# Fitting an antibody to an anti-sigma factor antagonist

The surface this antibody covers is mostly helical, a patch of hydrophobic side chains with charged and polar residues alongside. It belongs to a bacterial anti-sigma factor antagonist. The structures and binding outcomes below are a computer's informed guesses, not laboratory measurements.

Target sequence: MEITNDKVGSGVHLVKLSGALNARSAELAKQTFRDLASKGAKQLIVDLGGVPFIDSSGLAALVSGLKTFGGDAQNLRLAAPQSQAKLLFELTMFDRVFQIFDTVDEAKSSG

Starting antibody Fv, heavy and light chains: VH: QVQLVQSGAEVKKPGASVKVSCKASGYTSDLYFINWMRQAPGQGLEWMGWIFYVDGKTTYADKFQGRVTFTLDTSISTAYMELSRLRSDDTAVYYCARDYYDPGLGEYSSIWGQGTLVTVSS VL: DVVMTQSPLSLPVTLGQPASISCRSSQSVLFKRGFNSLHWYLQKPGQSPQLLIYEASNRASGVPDRFSGSGSGTDFTLKISRVEAEDVGVYYCMQPLKSPLTFGQGTKLEIK

Here is the predicted structure of the unmutated complex.
């Protein structure tokens, strides 16, 4: 799992995840979210375009990030999920917990 | 294995409130919803809303908005449903259900509590 | 609201014979190509509902293979290949895709 982040607005960061989001990578993702929050990030856009697979540990990491940002779906948005992640979000009903966008640009412009 | 144990039957007068508890036990992920349903005597099932266990986010069916509140006490693995301003047509068995998809097993589960009869009579 | 309409509402069946229950939704419950947000439950007399079929066609754990689900979009069917005495109860379809979550009226299956 490789994680990069860029500031894309005042208090807004784009976090790109690359590789499987699973038990081995979940802690790195959580740590990244916490570090950005501690540095003053107010909103994250999590780019899932490089994530071919998410398991239950990966879902837990995304929920942990949401809680780190106050539990408000406006403050942690998911973008560009691949087909496995889209299916997973539907089956778990996590599309009712997160704001999920087909593209990063849509996630940036929604608010 | 997951079990949901609900609080016992209640008899209430019109205008009162009732609070039903739903205690989860067994090894499980926290990544689940608790759904609340009710079933009037001899009738079908009616969804009242859900609460996401991790963050307490709620959605209420419009019919119950303003009268129903879902809460959690995660320290004892318990969800609560409180219904206020009770009417006689609120007489029903109230159910909680844990809905969970396990991506590792590729399996969906929906585990229901035993039900709580609430009788509203003058 | 998505209205779920079951047919028949009363289903007397001879032991050992097949049974079929229809569920129609007022709106499509198709989430993705081939993925239908439609569940079937059985409520046996005096019991809580139990999940039989999820996503239109997947049997829940422990459900016998005589139960099968099919359909897509708005039209769904639950089939029991050979009815047994333990299959008595009320069958509900339910869609969890669109809020509010809605159940069909129920189909009461009885042995005649």
């Amino acid at each position: 799992m490789e994680i990069t982040n860029d500031k894309v607005g005042s208090g807004v960061h784009l976090v790109k995840l690359s590789g499987a989001l699973n038990a081995r990578s979940a802690e790195l993702a959580k740590q990244t979210f916490r570090d950005l929050a501690s540095k003053g990030a107010k909103q994250l856009i999590v780019d899932l375009g490089g994530v071919p697979f998410i398991d239950s540990s990966g879902l837990a990491a995304l929920v942990s990030g949401l809680k780190t940002f106050g539990g408000d779906a406006q403050n942690l948005r998911l973008a560009a999920p691949q087909s496995q992640a889209k299916l997973l979000f539907e089956l778990t009903m996590f599309d009712r917990v997160f704001q999920i966008f087909d593209t990063v640009d849509e996630a940036k412009s929604s608010g | 294995q997951v079990q949901l144990v609900q609080s016992g039957a209640e008899v209430k007068k019109p205008g009162a409130s009732v609070k039903v508890s739903c205690k989860a036990s067994g090894y499980t992920s926290d990544l689940y919803f608790i759904n609340w349903m009710r079933q009037a005597p001899g009738q079908g099932l009616e969804w009242m809303g859900w609460i996401f266990y991790v963050d307490g986010k709620t959605t209420y069916a419009d019919k119950f908005q303003g009268r129903v509140t879902f809460t959690l006490d995660t320290s004892i693995s318990t969800a609560y449903m409180e219904l206020s301003r009770l009417r006689s047509d609120d007489t029903a068995v109230y159910y909680c259900a844990r809905d969970y998809y396990d991506p590792g097993l590729g399996e969906y589960s929906s585990i229901w509590g035993q039900g709580t009869l609430v009788t509203v009579s003058s | 609201d998505v209205v779920m309409t079951q047919s028949p509402l009363s289903l007397p069946v001879t032991l050992g014979q097949p049974a079929s229950i229809s569920c129609r939704s007022s709106q499509s419950v198709l989430f993705k190509r081939g993925f239908n947000s439609l569940h079937w439950y059985l409520q046996k007399p005096g019991q809580s509902p139990q999940l039989l079929i999820y996503e239109a066609s997947n049997r829940a754990s422990g459900v016998p293979d005589r139960f099968s689900g099919s359909g897509s979009g708005t039209d769904f069917t639950l089939k029991i290949s050979r009815v047994e005495a333990e299959d008595v109860g009320v069958y509900y379809c339910m869609q969890p895709l669109k809020s509010p979550l809605t159940f069909g009226q129920g189909t009461k299956l009885e042995i005649k």

Numbering runs sequentially along each chain. Each round makes replacements in the parent sequence, meaning the best design so far, and is judged against it.

## Round 1

Q: Heavy-chain F33 rests on target M93, F94 and V97, and heavy-chain Y101 on target L88 and L91. How does F33→I + Y101→I alter the interaction?

A: The predicted interaction is greatly diminished, and the parent sequence stays. No reliable pose emerges. Isoleucine may be too small to stand in for these rings, though neither replacement can be blamed individually.

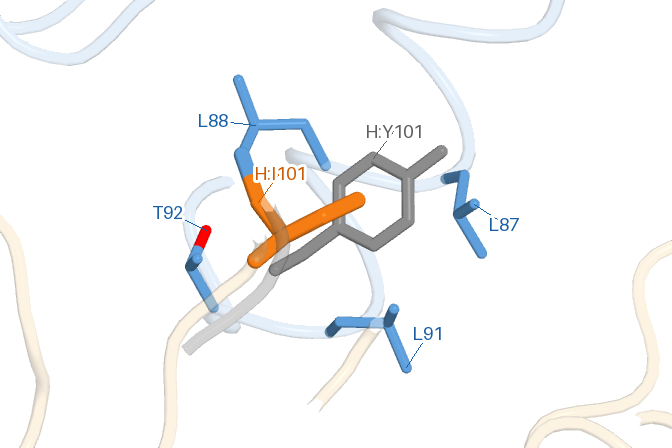
Heavy-chain Y101→I near target L87, L88, L91 and T92, with the old binder overlaid on the new pose (old side chain gray, new orange, target residues blue). Throughout, dashed lines are the polar contacts of just the one model drawn; the discussion ignores those that don't recur across predictions.

## Round 2

Q: In CDR-H3, heavy-chain Y100 has no consistent target contact, while P103 meets target D55 and L88. Is Y100→R + P103→N at least as good as the parent sequence?

A: No, it is predicted to fall far short. The antibody cannot be placed with confidence, so contacts offer no explanation. Either replacement might disturb the loop's shape.

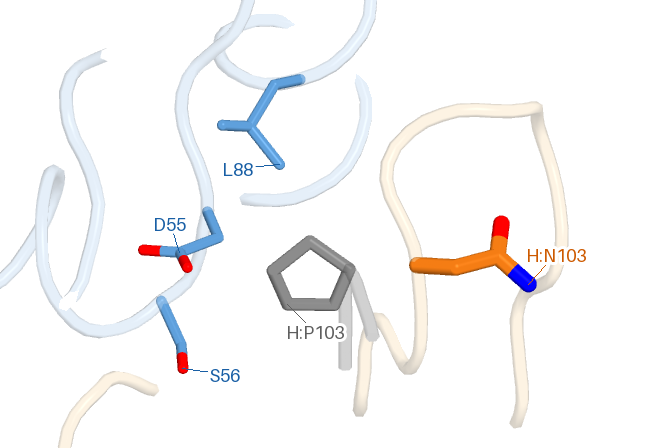
Heavy-chain P103→N with target D55, S56 and L88.

## Round 3

Q: Heavy-chain G104, also in CDR-H3, makes no lasting contact with the target. Does G104→D make a weaker binder?

A: No, the prediction is a stronger one, and D104 joins the parent sequence. The aspartate hydrogen-bonds to target S56, including its backbone. Those bonds probably outweigh both the nearby negative charge of target D55 and that residue's lost contact with heavy-chain P103.

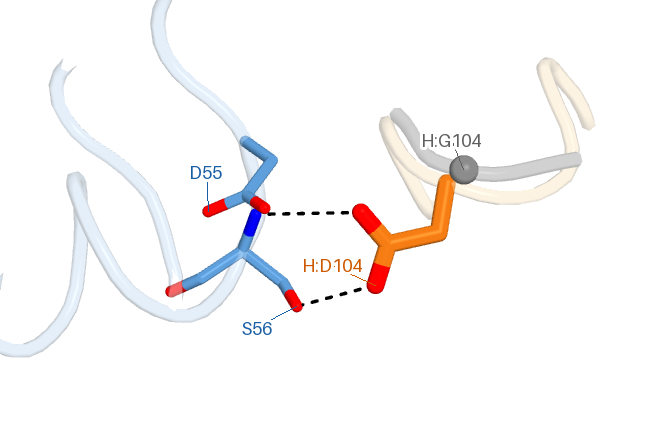
Heavy-chain G104→D beside target D55 and S56.

## Round 4

Q: Light-chain L101, in CDR-L3, only grazes target R96. What does L101→F do to the bound state?

A: The modelled bound state is stabilised, and F101 is carried forward. The ring settles against target M93, plausibly because aromatic faces pack well on methionine. Nearby contacts shift too, with heavy-chain K57 now reaching target V97.

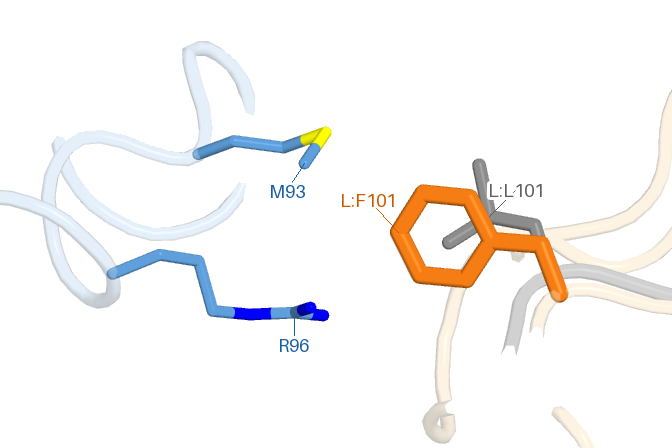
Light-chain L101→F with target M93 and R96.

## Round 5

Q: Heavy-chain K57, in CDR-H2, leans on target V97, and light-chain L97 makes a backbone hydrogen bond to target R96. Does K57→E + L97→Y retain, exceed or fall short of the parent sequence's binding?

A: Computed binding falls far short. The antibody adopts another pose, with heavy-chain E57 hydrogen-bonding to target S64 and light-chain Y97 to target Q74 and Q99. These bonds apparently cannot make up for the original fit.

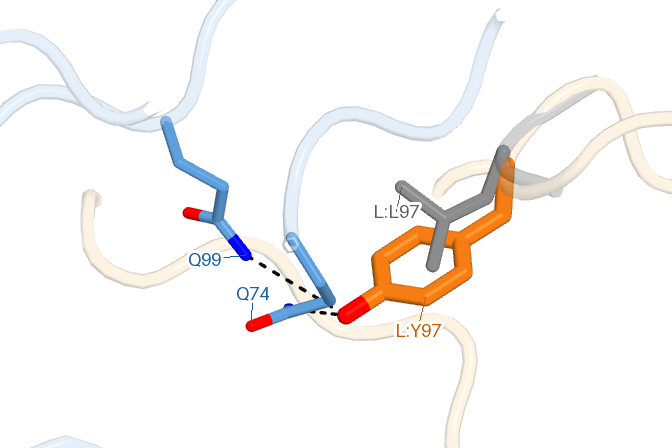
Light-chain L97→Y near target Q74 and Q99, with the old binder overlaid on the new pose.

## Round 6

Q: Heavy-chain V54, in CDR-H2, sits against target V63 and K67. Does the V54→F variant bind less or more avidly?

A: Far less avidly, by prediction. Phenylalanine keeps the same partners, but heavy-chain L31, F52 and K57 lose contact with target L59, V63 and V97, respectively. The larger side chain may prop its neighbours away from the surface.

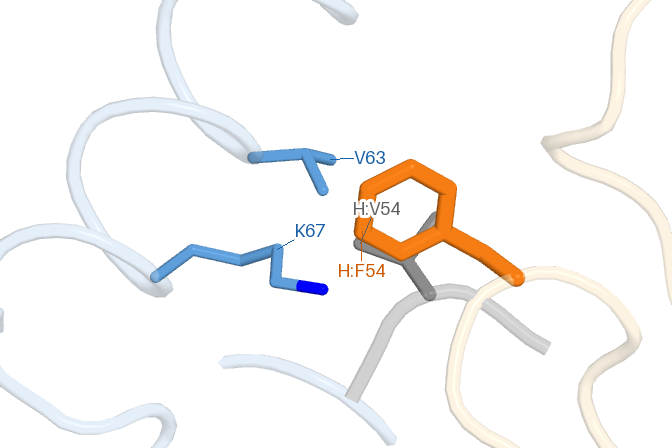
Heavy-chain V54→F beside target V63 and K67.

## Round 7

Q: Heavy-chain K57 lies against target V97. How does K57→N change the interaction?

A: The modelled interaction is diminished. Asparagine only brushes target R96 and V97, and heavy-chain V54 loses target K67. The shorter side chain probably lacks lysine's reach.

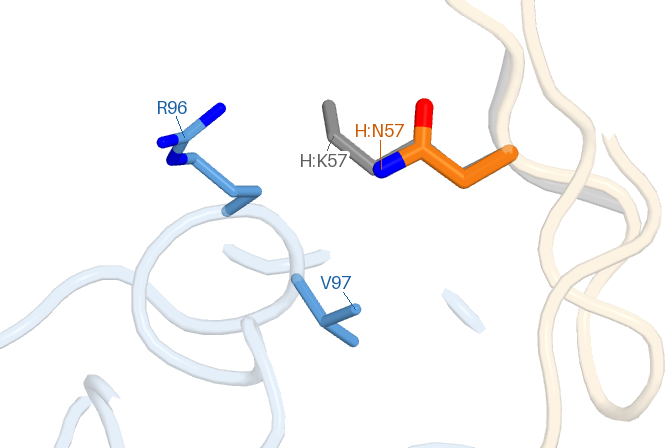
Heavy-chain K57→N with target R96 and V97.

## Round 8

Q: Light-chain F101 presses on target M93. Does F101→E meet the bar set by the parent sequence?

A: Yes, predicted binding roughly matches it, though F101 stays. Glutamate forms a salt bridge with target R96, while light-chain L97 loses its backbone hydrogen bond to that arginine. Charge pairing and aromatic packing seem to be comparable options here.

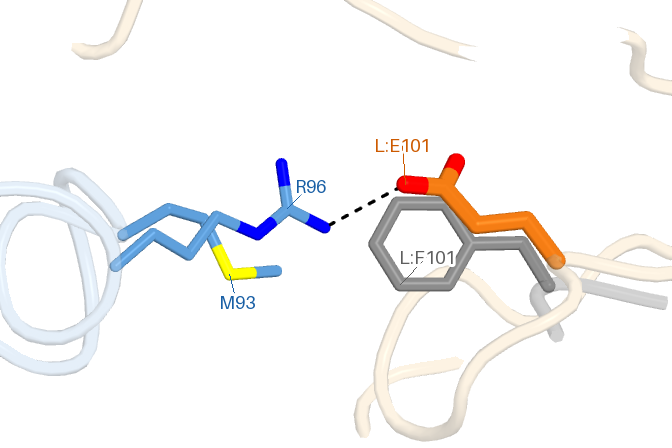
Light-chain F101→E with target M93 and R96.

## Round 9

Q: Heavy-chain P103 touches target S56, L59 and L88. Light-chain R33, in CDR-L1, salt-bridges to target E90 and lies against target L87 and the similarly charged K86. Does P103→S + R33→D weaken binding?

A: Yes, binding is expected to be much weaker. Heavy-chain S103 hydrogen-bonds to the target S56 backbone as D104 loses its own bond there, and light-chain D33 pairs with target K86. Losing proline's packing or the link to target E90 could each be responsible.

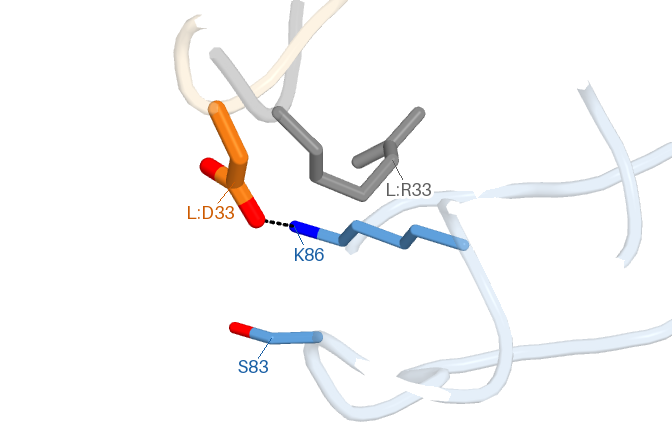
Light-chain R33→D near target S83 and K86, with the old binder overlaid on the new pose.

## Round 10

Q: Heavy-chain L31, in CDR-H1, covers target L59, A60, V63 and F94, while heavy-chain Y101 meets target L91 and T92. How does L31→N + Y101→A affect the bound state?

A: The computed bound state is severely destabilised, with no dependable pose. Making one side chain polar and truncating the other probably removes too much hydrophobic packing, though their shares are unknown.

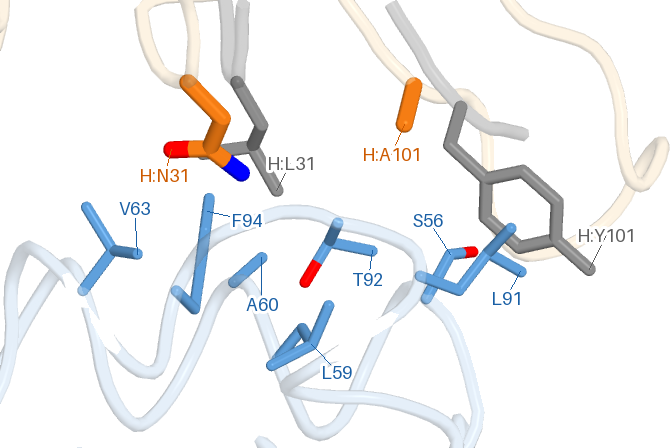
Heavy-chain L31→N + Y101→A with target S56, L59, A60, V63, L91, T92 and F94.

## Round 11

Q: Heavy-chain K57 still rests on target V97. Does K57→W match, beat or trail the parent sequence?

A: Its predicted binding trails by a wide margin. Tryptophan reaches target L66, G71 and V97, but heavy-chain P103 leaves target L59 and heavy-chain D104 stops packing against target S56. Bulk in CDR-H2 may unsettle CDR-H3, although the contacts do not fully explain so large a drop.

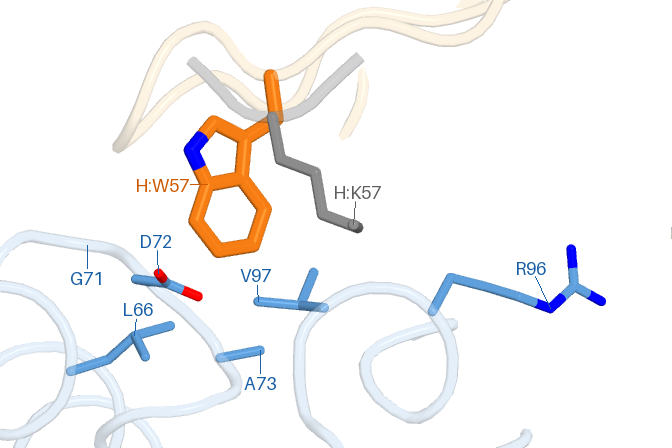
Heavy-chain K57→W among target L66, G71, D72, A73, R96 and V97.

## Round 12

Q: Heavy-chain F33, in CDR-H1, nestles among target M93, F94 and V97. Does the F33→K variant bind more or less tightly?

A: It is predicted to bind far less tightly. Lysine keeps only target M93, and heavy-chain F52, K57 and P103 lose contacts too. A flexible, charged side chain is probably a poor substitute for a ring on this greasy patch.

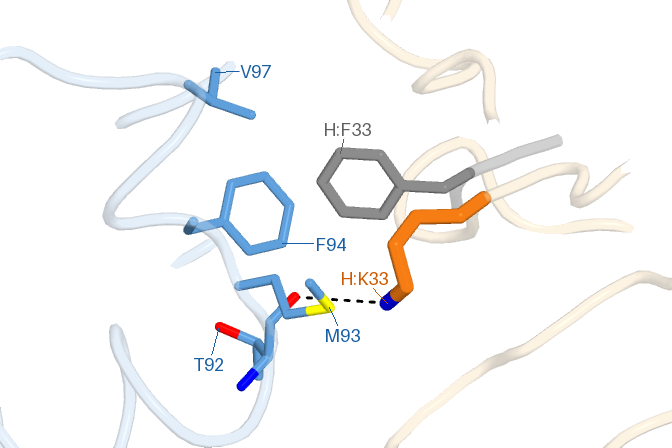
Heavy-chain F33→K with target T92, M93, F94 and V97.

## Round 13

Q: Heavy-chain F52, in CDR-H2, contacts target V63, F94 and V97. How does F52→W alter the interaction?

A: The predicted interaction is essentially unaltered, so F52 stays. Tryptophan keeps those partners and adds target L66, while heavy-chain F33 loses target F94 and heavy-chain V54 loses target K67. Gains and losses appear to cancel.

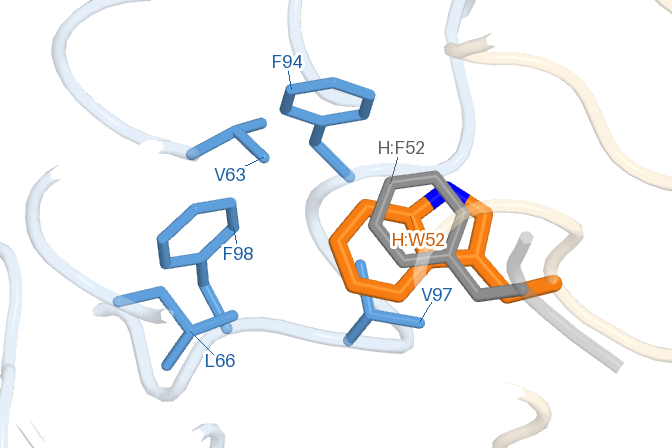
Heavy-chain F52→W among target V63, L66, F94, V97 and F98.

## Round 14

Q: Heavy-chain D55, in CDR-H2, skims target L66, G71 and V97. Light-chain R33 lies against target K86 and L87 and salt-bridges to E90. Is D55→I + R33→S at least the equal of the parent sequence?

A: Yes, its predicted binding surpasses it, and both replacements are carried forward. Heavy-chain I55 tucks against target V63, L66, K67 and G71. Light-chain S33 keeps target L87 and hydrogen-bonds to E90, while heavy-chain K57 trades target V97 for a hydrogen bond to the R96 backbone. Added hydrophobic packing and less repulsion from target K86 may both help, but their effects cannot be separated.

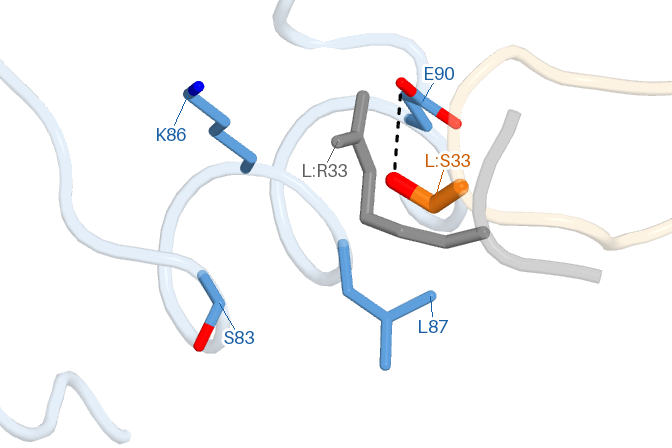
Light-chain R33→S with target S83, K86, L87 and E90.

## Round 15

Q: Heavy-chain F52 spans target V63, F94 and V97, and light-chain L97 has a backbone hydrogen bond with target R96. Does F52→I + L97→E give a weaker binder?

A: Yes, a far weaker one in the prediction. Heavy-chain I52 reaches only target V97. Light-chain E97 keeps the backbone bond and adds a salt bridge to target R96. Losing the ring seems the likelier cause, though neither replacement is tested alone.

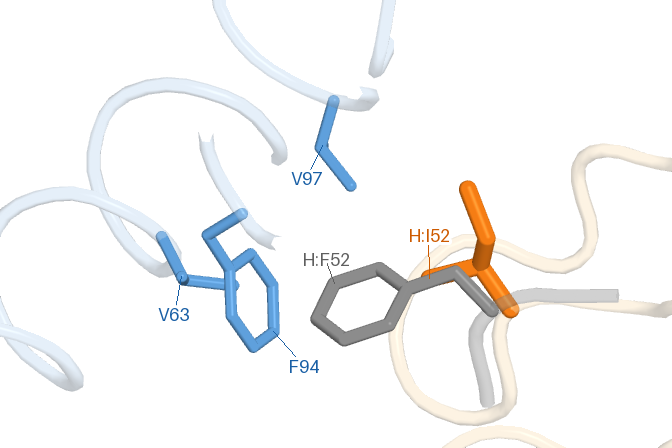
Heavy-chain F52→I with target V63, F94 and V97.

## Round 16

Q: Heavy-chain F33 now touches target M93 and V97, and heavy-chain Y101 touches target L91 and T92. What is the impact of F33→Y + Y101→N on the bound state?

A: The modelled bound state is destabilised. Both positions keep their partners and add hydrogen bonds to the target backbone, tyrosine at T92 and M93, asparagine at L91. However, heavy-chain L31 loses target F94 and heavy-chain W50 loses target M93. The new bonds may not repay the lost packing and the cost of burying polar groups.

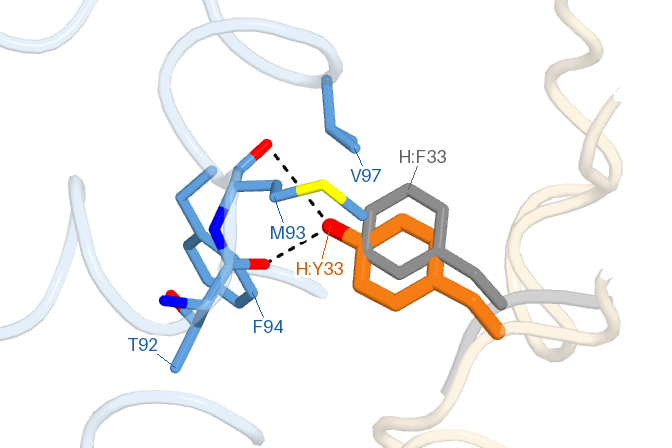
Heavy-chain F33→Y with target T92, M93, F94 and V97.

## Round 17

Q: Light-chain F35, in CDR-L1, lies across target L87 and L91. Does F35→Y retain, exceed or fall short of the parent sequence's binding?

A: It retains about the same computed binding, and F35 stays. Tyrosine touches the same leucines, suggesting that the hydroxyl makes little difference.

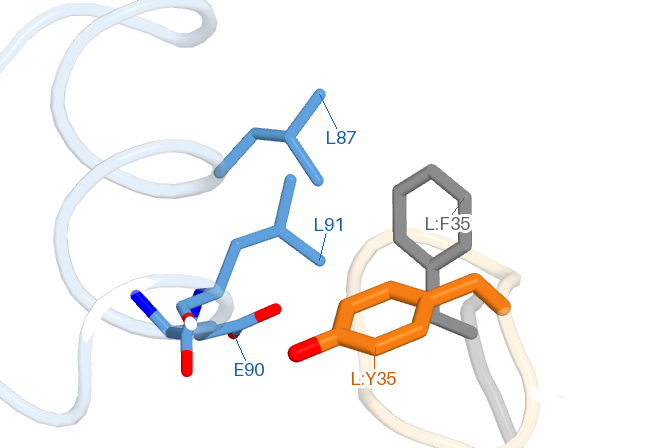
Light-chain F35→Y with target L87, E90 and L91.

## What this target wants

The best design comes from round 14. It carries heavy-chain D55→I + G104→D and light-chain R33→S + L101→F. It is predicted to bind far better than the start, with a confidently modelled interface.

Final sequence: VH: QVQLVQSGAEVKKPGASVKVSCKASGYTSDLYFINWMRQAPGQGLEWMGWIFYVIGKTTYADKFQGRVTFTLDTSISTAYMELSRLRSDDTAVYYCARDYYDPDLGEYSSIWGQGTLVTVSS VL: DVVMTQSPLSLPVTLGQPASISCRSSQSVLFKSGFNSLHWYLQKPGQSPQLLIYEASNRASGVPDRFSGSGSGTDFTLKISRVEAEDVGVYYCMQPLKSPFTFGQGTKLEIK

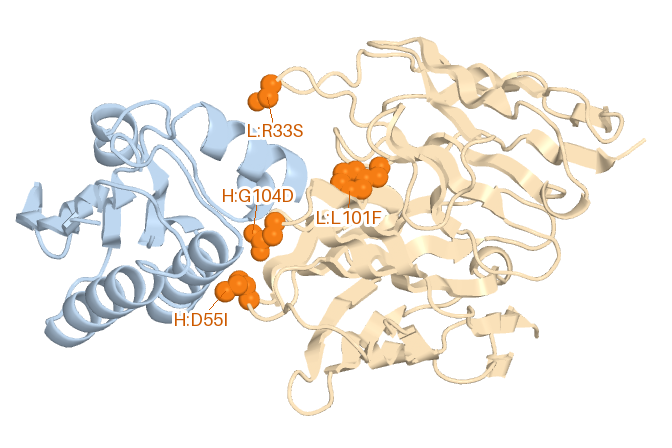
The whole final complex, target pale blue and binder pale orange, with side chains that differ from the start as orange spheres.

The predictions favor a hydrophobic centre, with heavy-chain L31, F33, W50 and F52 covering target L59, V63, M93, F94 and V97. Phenylalanine suits heavy-chain 33, and either phenylalanine or tryptophan suits 52. Beside them, the best design has a compact valine at 54, isoleucine at 55 and a long, flexible lysine at 57. Heavy-chain Y101 and P103 cover target L91 and L88, though they are only ever replaced alongside another residue.

Around that centre, the predictions favor hydrogen bonds from heavy-chain D104 to target S56 and, in combination with heavy-chain I55, from light-chain S33 to target E90. Light-chain 101 can offer phenylalanine to target M93 or glutamate to target R96, and light-chain 35 accepts phenylalanine or tyrosine.

The predictions argue against lysine at heavy-chain 33, large rings at 54 or 57, asparagine at 57, and combinations that strip hydrophobic side chains from the interface. A new hydrogen bond or salt bridge is no guarantee of better predicted binding when the surrounding packing is lost.